Side-chain swaps in a nanobody directed at 4a-hydroxytetrahydrobiopterin dehydratase

The target was a bacterial 4a-hydroxytetrahydrobiopterin dehydratase: MARNTKALSDSQIKKLAPTWRVKKKQLYKKFIFSNFSDALGFIVQIGVEAERLDHHPTIHNTYNKVEIYLSTHSINGLSTLDIKLADNIDNI

The starting nanobody, numbered sequentially along its chain, was: QVQLQESGGGLVQPGGSLRLSCAASGFTFSKYKMSWVRQAPGEGREWVSSINYNGRWKYYADSVKGRFTIARDNVKNTLYLLMDSLKSDDTAVYYCARLNWDLLSWSWGQGTQVTVSS

A model of the two together, with the target as the first chain:
């Protein structure tokens, strides 16, 4: 059970994470790189941020494309941890 | 304490250009993603653009893509918004903003008025 994790409304999410889309109760963003090495480097940096928060994304990578899905499974929705991870990813 | 001071607004005709500036202090500006938001009369605040800490990633609302350019100068602790091809729909108070994720809120300044009318 998530400890004190609050579900956020769609209105709150749009205000706090405007560069991300909401898809099927997940935050979603796609990043395109010039090559595979840059995409992998980005994924490694996401890993560092996810470990710091103990909150981990789903990542799909094909060549230079990285798609990221964030959610909080314990509440079947989006929480403050998703916002924090999204903000940290935006600032890589 | 976070301090943000917007400037550069004014009255312009449609098709005109303006450059907004935001002087930042009270935090390590070069470590933070920064944003512009705007508020038209009688409406809520609308996100316009964001830029990551080093300027590598720039994001724009669909309504301003191709017309607005966000930039930052981490030496001068200043955020910029270059606005071209202005339309009447761009009339608003423009705010420089930083997310306070721990408070789930935004910090912003007093704003600068941009008015586009013929």
């Amino acid at each position: 059970m998530a400890r004190n994790t609050k579900a956020l409304s769609d209105s709150q999410i749009k205000k706090l994470a405007p560069t991300w889309r909401v898809k099927k109760k997940q935050l979603y963003k796609k990043f395109i790189f010039s090559n595979f090495s840059d995409a992998l480097g980005f994924i490694v940096q996401i890993g560092v941020e996810a470990e710091r928060l103990d909150h981990h994304p789903t990542i799909h990578n094909t060549y230079n494309k990285v798609e990221i899905y964030l959610s909080t499974h314990s509440i079947n929705g989006l929480s403050t941890l998703d916002i924090k991870l999204a903000d940290n990813i935006d600032n890589i | 304490q976070v301090q943000l001071q917007e400037s550069g607004g004014g009255l312009v005709q449609p098709g005109g250009s303006l450059r907004l500036s935001c002087a930042a202090s009270g935090f390590t500006f070069s470590k933070y993603k920064m944003s512009w938001v705007r508020q038209a009369p009688g409406e809520g605040r609308e996100w316009v653009s964001s830029i990551n800490y080093n300027g590598r990633w720039k994001y724009y609302a669909d309504s301003v893509k191709g017309r607005f350019t966000i930039a930052r100068d981490n030496v001068k602790n200043t955020l910029y918004l270059l606005m071209d091809s202005l339309k009447s729909d761009d009339t608003a108070v423009y705010y420089c903003a930083r997310l306070n994720w721990d408070l789930l809120s935004w910090s912003w300044g007093q704003g600068t008025q941009v008015t586009v009318s013929s």

Every structure and binding effect described here was predicted by computation, not measured.

The binder was first altered by L104G in CDR3, where Leu104 had rested against the target's helical residues Leu16 and Thr80. Its predicted grip loosened. No reliable binding arrangement emerged, probably because glycine left this largely nonpolar patch uncovered.

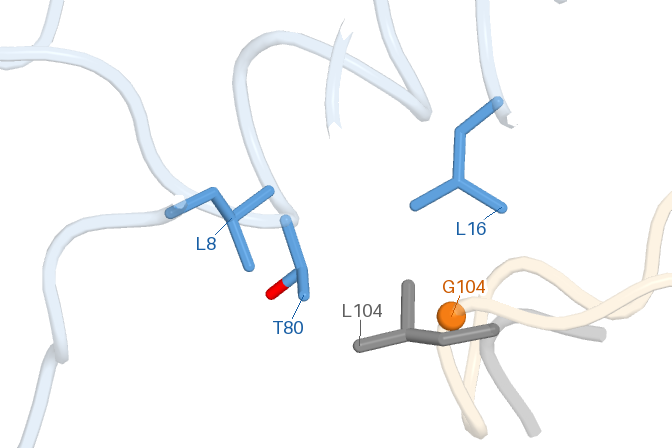
L104G is shown with the old side chain in gray, the new residue in orange and target Leu8, Leu16 and Thr80 in blue. Dashes in these pictures mark polar contacts in a single prediction; the description keeps to bonds found in a majority of the models.

With L104I installed at the same contact, the nanobody was predicted to be an inferior binder. It could not be placed with confidence. Isoleucine is as hydrophobic as leucine but branches nearer the backbone, so shape appeared to matter too.

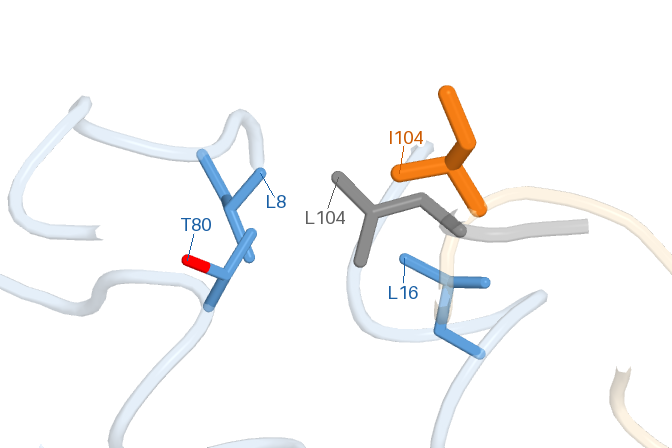
L104I is shown beside target Leu8, Leu16 and Thr80.

K31N replaced a CDR1 lysine joined to target Asn91 by a backbone hydrogen bond. The swap was predicted to impair binding. The modelled complex was uncertain, and the backbone contact alone did not explain the result.

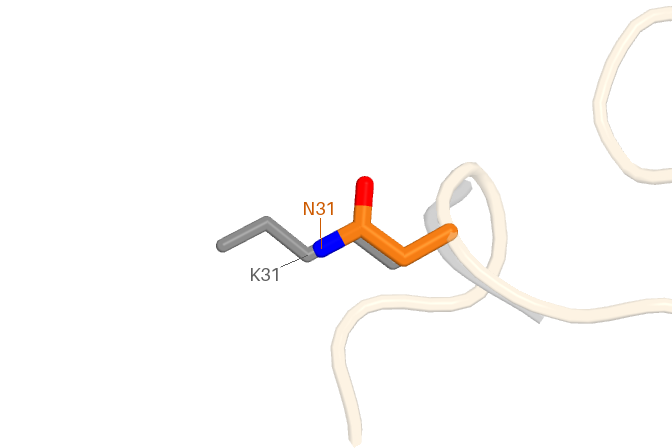
K31N is shown with no target residue close enough to draw.

Lys33, also in CDR1, formed salt bridges with target Asp87 and Asp90 and a backbone hydrogen bond to Asn91. As a result of K33Y, predicted affinity fell. No dependable structure resulted, plausibly because neutral tyrosine could not balance the acidic pair.

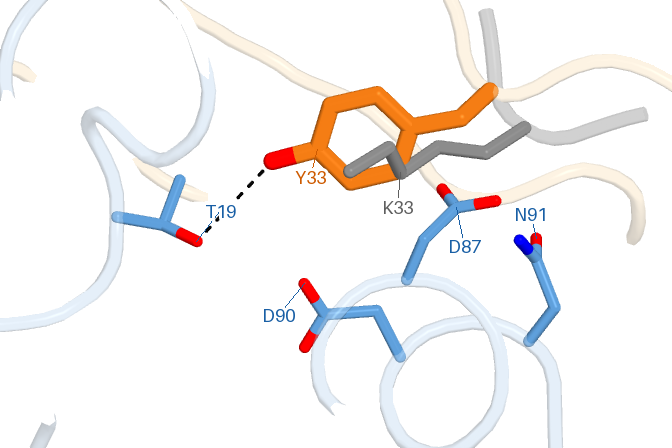
K33Y is shown with target Thr19, Asp87, Asp90 and Asn91.

In CDR2, Asn52 hydrogen-bonded to the backbone of Ile92, the last residue of the target chain. When the binder took on N52Y, the computed result was a large loss of binding. Its placement became doubtful, suggesting that a bulky ring could not replace the compact amide.

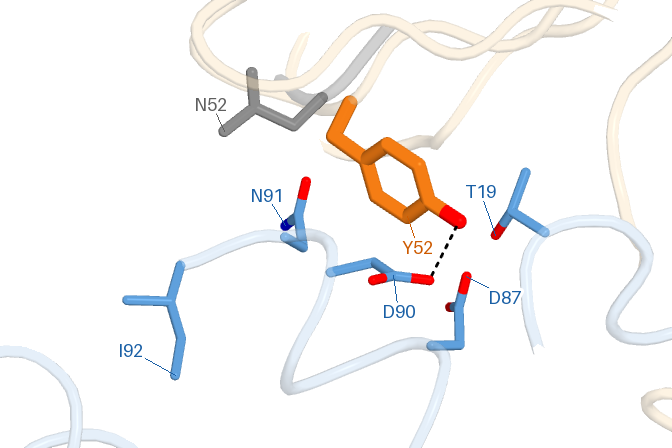
N52Y is shown near target Asp90, Asn91 and Ile92.

The binder was next altered by S50K, at a CDR2 serine that only grazed target Thr19. Its predicted grip loosened greatly. No convincing complex formed, perhaps because the long, charged lysine found too little room.

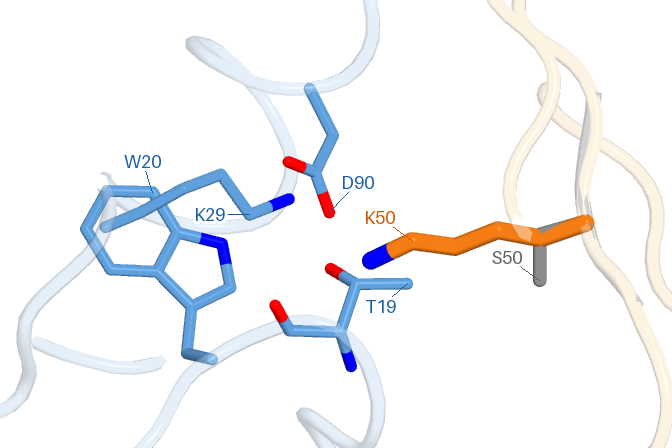
S50K is laid onto the parent's pose, near target Thr19, Trp20, Lys29 and Asp90.

Tyr53 of CDR2 lay against target Asn91 and Ile92, with a backbone hydrogen bond to the former. With Y53L installed, the nanobody was expected to bind less well. Its contacts could not be assigned, but leucine may have covered the chain end less effectively than a flat ring.

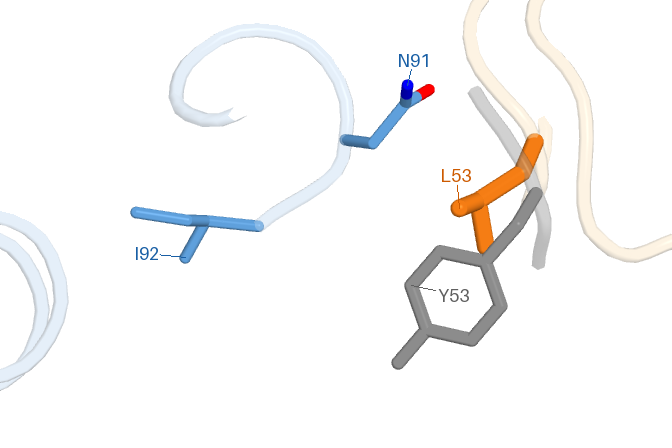
Y53L is shown beside target Asn91 and Ile92.

N52K replaced the asparagine bonded to the backbone of target Ile92. It was predicted to impair binding severely, and gave no trustworthy arrangement. Both larger residues had fared badly here, which suggested a need for a short polar side chain.

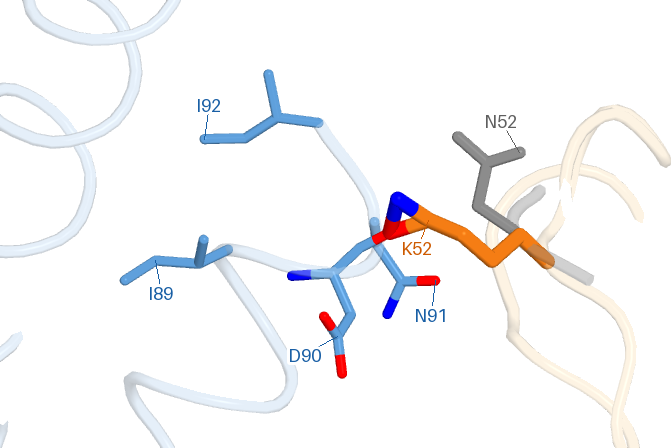
N52K is shown with target Ile89, Asp90, Asn91 and Ile92.

Tyr59 of CDR2 leaned on target Thr19 and the strand residue Lys29. As a result of Y59D, predicted affinity was gained, and this variant replaced the start as the parent sequence. Asp59 still touched Thr19 and formed a salt bridge with Lys29, which apparently outweighed the nearby negative charge of target Asp90.

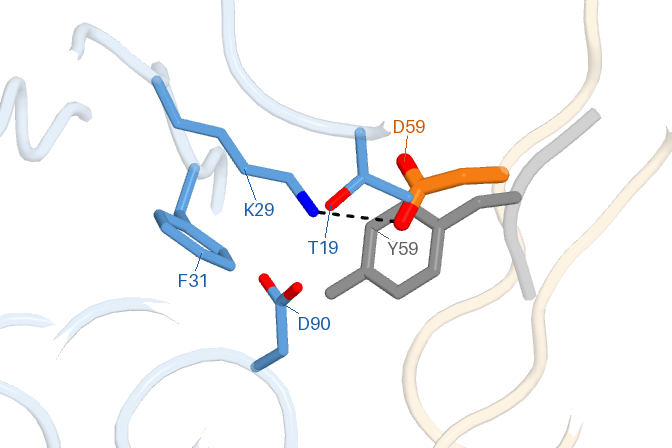
Y59D is shown with target Thr19, Lys29, Phe31 and Asp90.

The next variant added K33Y to the new parent sequence, replacing the lysine paired with target Asp87 and Asp90. The computed result was a large loss of binding. The complex was poorly defined, so the salt bridge from the binder's Asp59 seemed no substitute for those from Lys33.

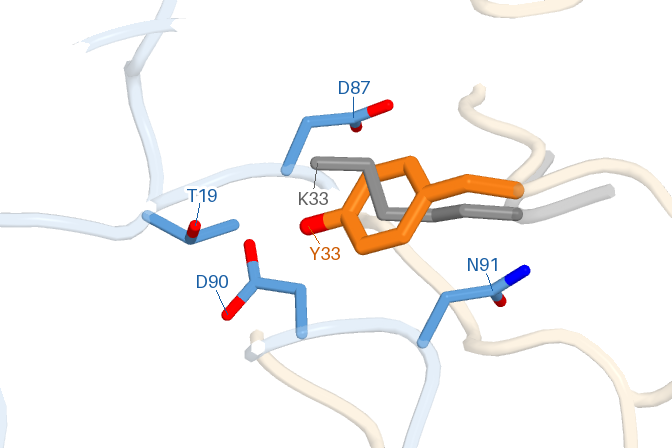
K33Y is laid onto the parent's pose, near target Thr19, Asp87, Asp90 and Asn91.

The binder was altered by D59S, at the aspartate that touched target Thr19 and paired with Lys29. Its modelled grip loosened sharply. No reliable placement was found, presumably because serine offered neither aspartate's charge nor tyrosine's broad surface.

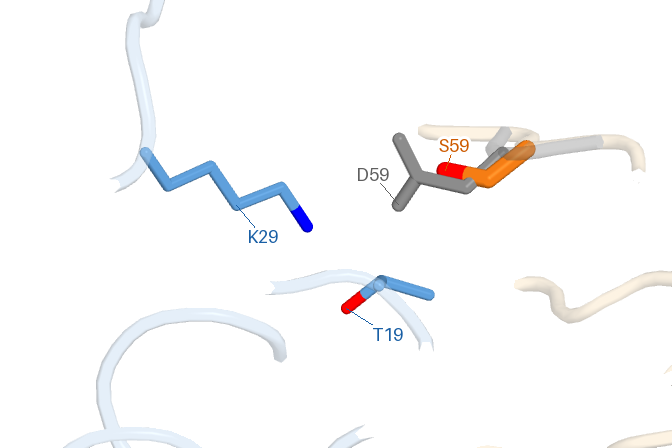
D59S is shown beside target Thr19 and Lys29.

Trp101 of CDR3 rested against Lys84 on a target helix. With W101E installed, the nanobody was predicted to be a far inferior binder. The structure was uncertain, but repulsion from target Asp87, a helical turn away, may have outweighed any attraction to Lys84.

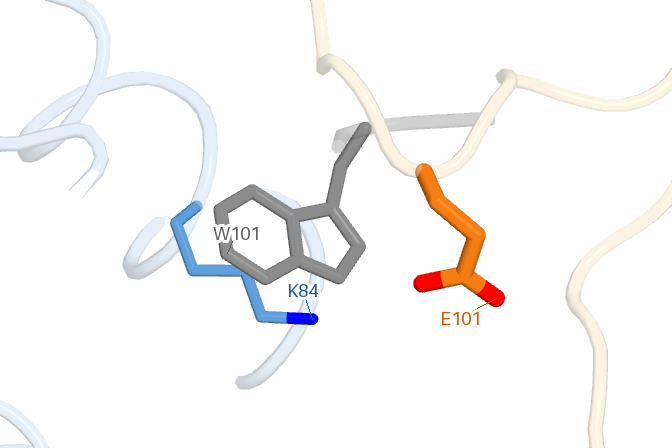
W101E is shown beside target Lys84.

K33M replaced the binder's charged partner for target Asp87 and Asp90. The swap was predicted to impair binding greatly, and no credible complex emerged. Methionine is long and flexible like lysine, which pointed to the missing charge as the likely cause.

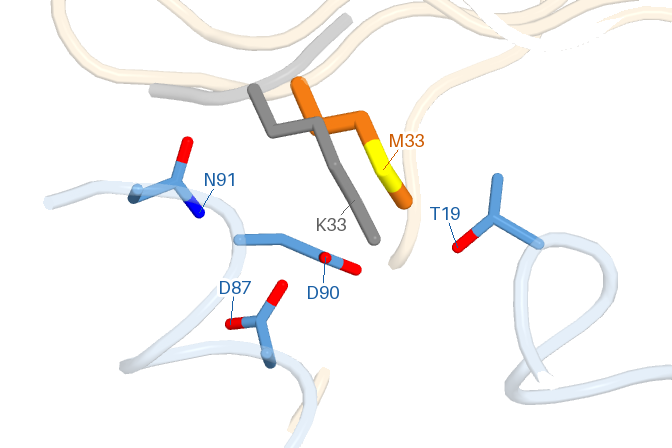
K33M is shown with target Thr19, Asp87, Asp90 and Asn91.

The binder's Ser50 made only glancing contact with target Thr19. As a result of S50D, predicted affinity declined. Asp50 sat near target Asp90, while the binder's Asp59 no longer did. The new repulsion was a likely cost, and neither charge tried here had suited the position.

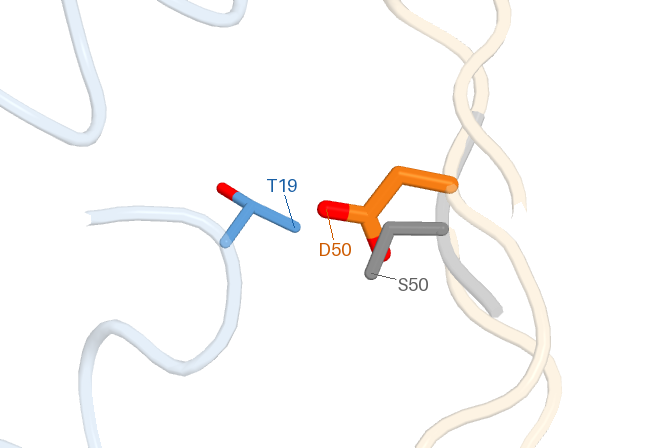
S50D is shown beside target Thr19.

Trp57 of CDR2 lay against target Phe31 and Phe33 and hydrogen-bonded to the Ile92 backbone. When the binder took on W57R, computed binding improved, and the swap joined Y59D in the parent sequence. Arg57 kept the hydrogen bond and the Phe31 contact but lost Phe33. These contacts did not explain the gain, although a positive charge may have suited the acidic end of the target chain.

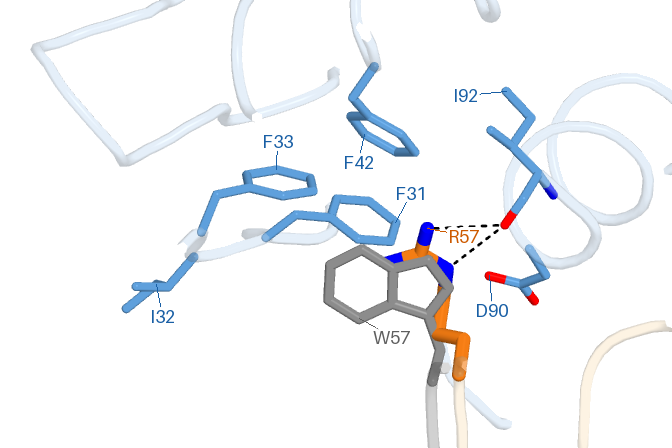
W57R is shown with target Phe31, Phe33, Asp90 and Ile92.

The binder was altered by S105G, at a CDR3 serine that just brushed target Leu16. Its predicted grip stayed about the same, and the parent sequence was retained. Glycine also brushed Leu16, while the binder's Trp106 lost contact with that residue, apparently at little cost.

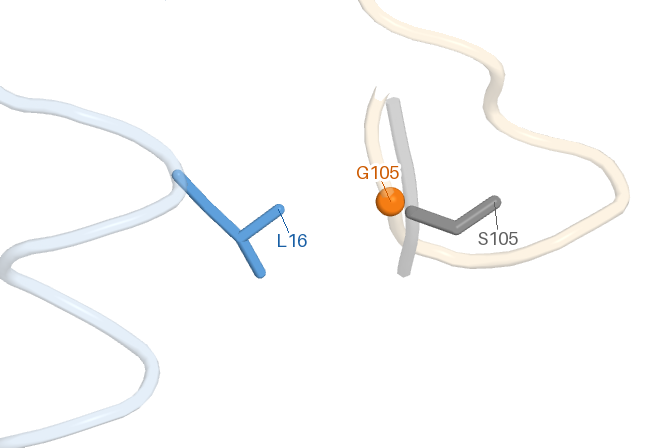
S105G is shown beside target Leu16.

The binder's Lys33 still bridged target Asp87 and Asp90, and now also lay against Asn91. With K33M installed in this parent sequence, the nanobody was expected to be an inferior binder. Met33 touched Asp90 and kept the backbone bond to Asn91, but both salt bridges disappeared, as did the contact of binder Trp106 with target Leu16. Lost charge again seemed the main cause.

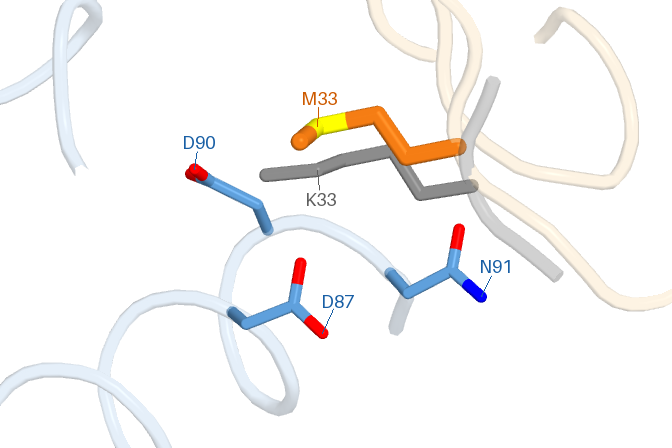
K33M is shown with target Asp87, Asp90 and Asn91.

W101T replaced the large ring resting on target Lys84. The swap was predicted to improve binding, and was carried into the parent sequence. Thr101 touched both Lys84 and Asp87. Elsewhere in the binder, Asp102 gained a salt bridge to target Lys84, and Leu99 reached target Leu16 as Trp106 lost it. A small, neutral residue may have let CDR3 settle against the helix.

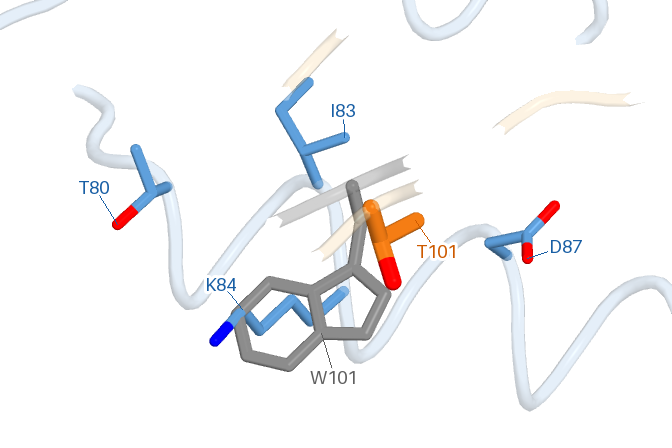
W101T is shown with target Thr80, Ile83, Lys84 and Asp87.

T101S trimmed a methyl group from the threonine touching target Lys84 and Asp87. Predicted affinity was essentially neither gained nor lost, and the parent sequence stood. Serine kept both contacts, while binder Leu104 gained target Ile83 and binder Leu99 lost target Leu16. The methyl group therefore seemed dispensable.

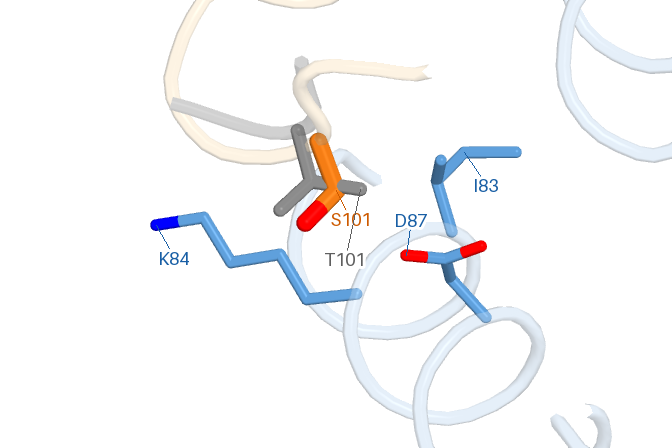
T101S is shown with target Ile83, Lys84 and Asp87.

The best design carried Y59D, W57R and W101T, had a confidently modelled interface and was predicted to bind far better than the start: QVQLQESGGGLVQPGGSLRLSCAASGFTFSKYKMSWVRQAPGEGREWVSSINYNGRRKDYADSVKGRFTIARDNVKNTLYLLMDSLKSDDTAVYYCARLNTDLLSWSWGQGTQVTVSS

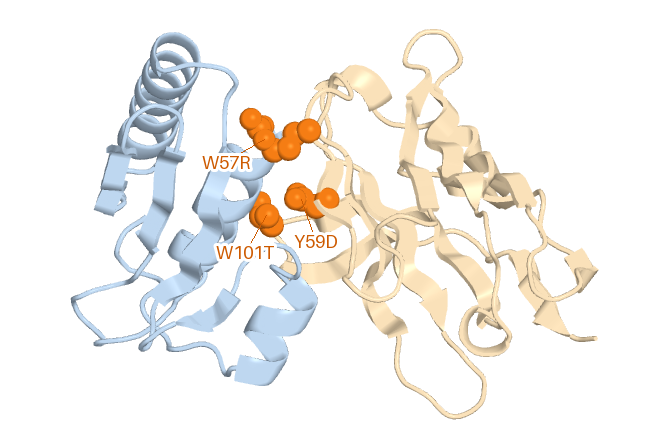
The final complex is shown with the target in pale blue, the binder in pale orange and the side chains that differ from the start as orange spheres.

Taken together, the predictions favored a binder that complemented the target's charges: Lys33 against target Asp87 and Asp90, Asp59 against target Lys29, and a small, neutral threonine or serine at 101, beside an Asp102 paired with target Lys84. At the end of the target chain, they favored the binder's compact Asn52, aromatic Tyr53 and long, hydrogen-bonding Arg57, with lysine preferred to asparagine at 31. Leucine at 104 best suited target Leu16 and Thr80, while position 105 tolerated glycine. The predictions disfavored removing the charge at binder position 33, placing serine at 59, enlarging 52, putting either charge at 50, introducing glutamate at 101, and shortening or rebranching the leucine at 104.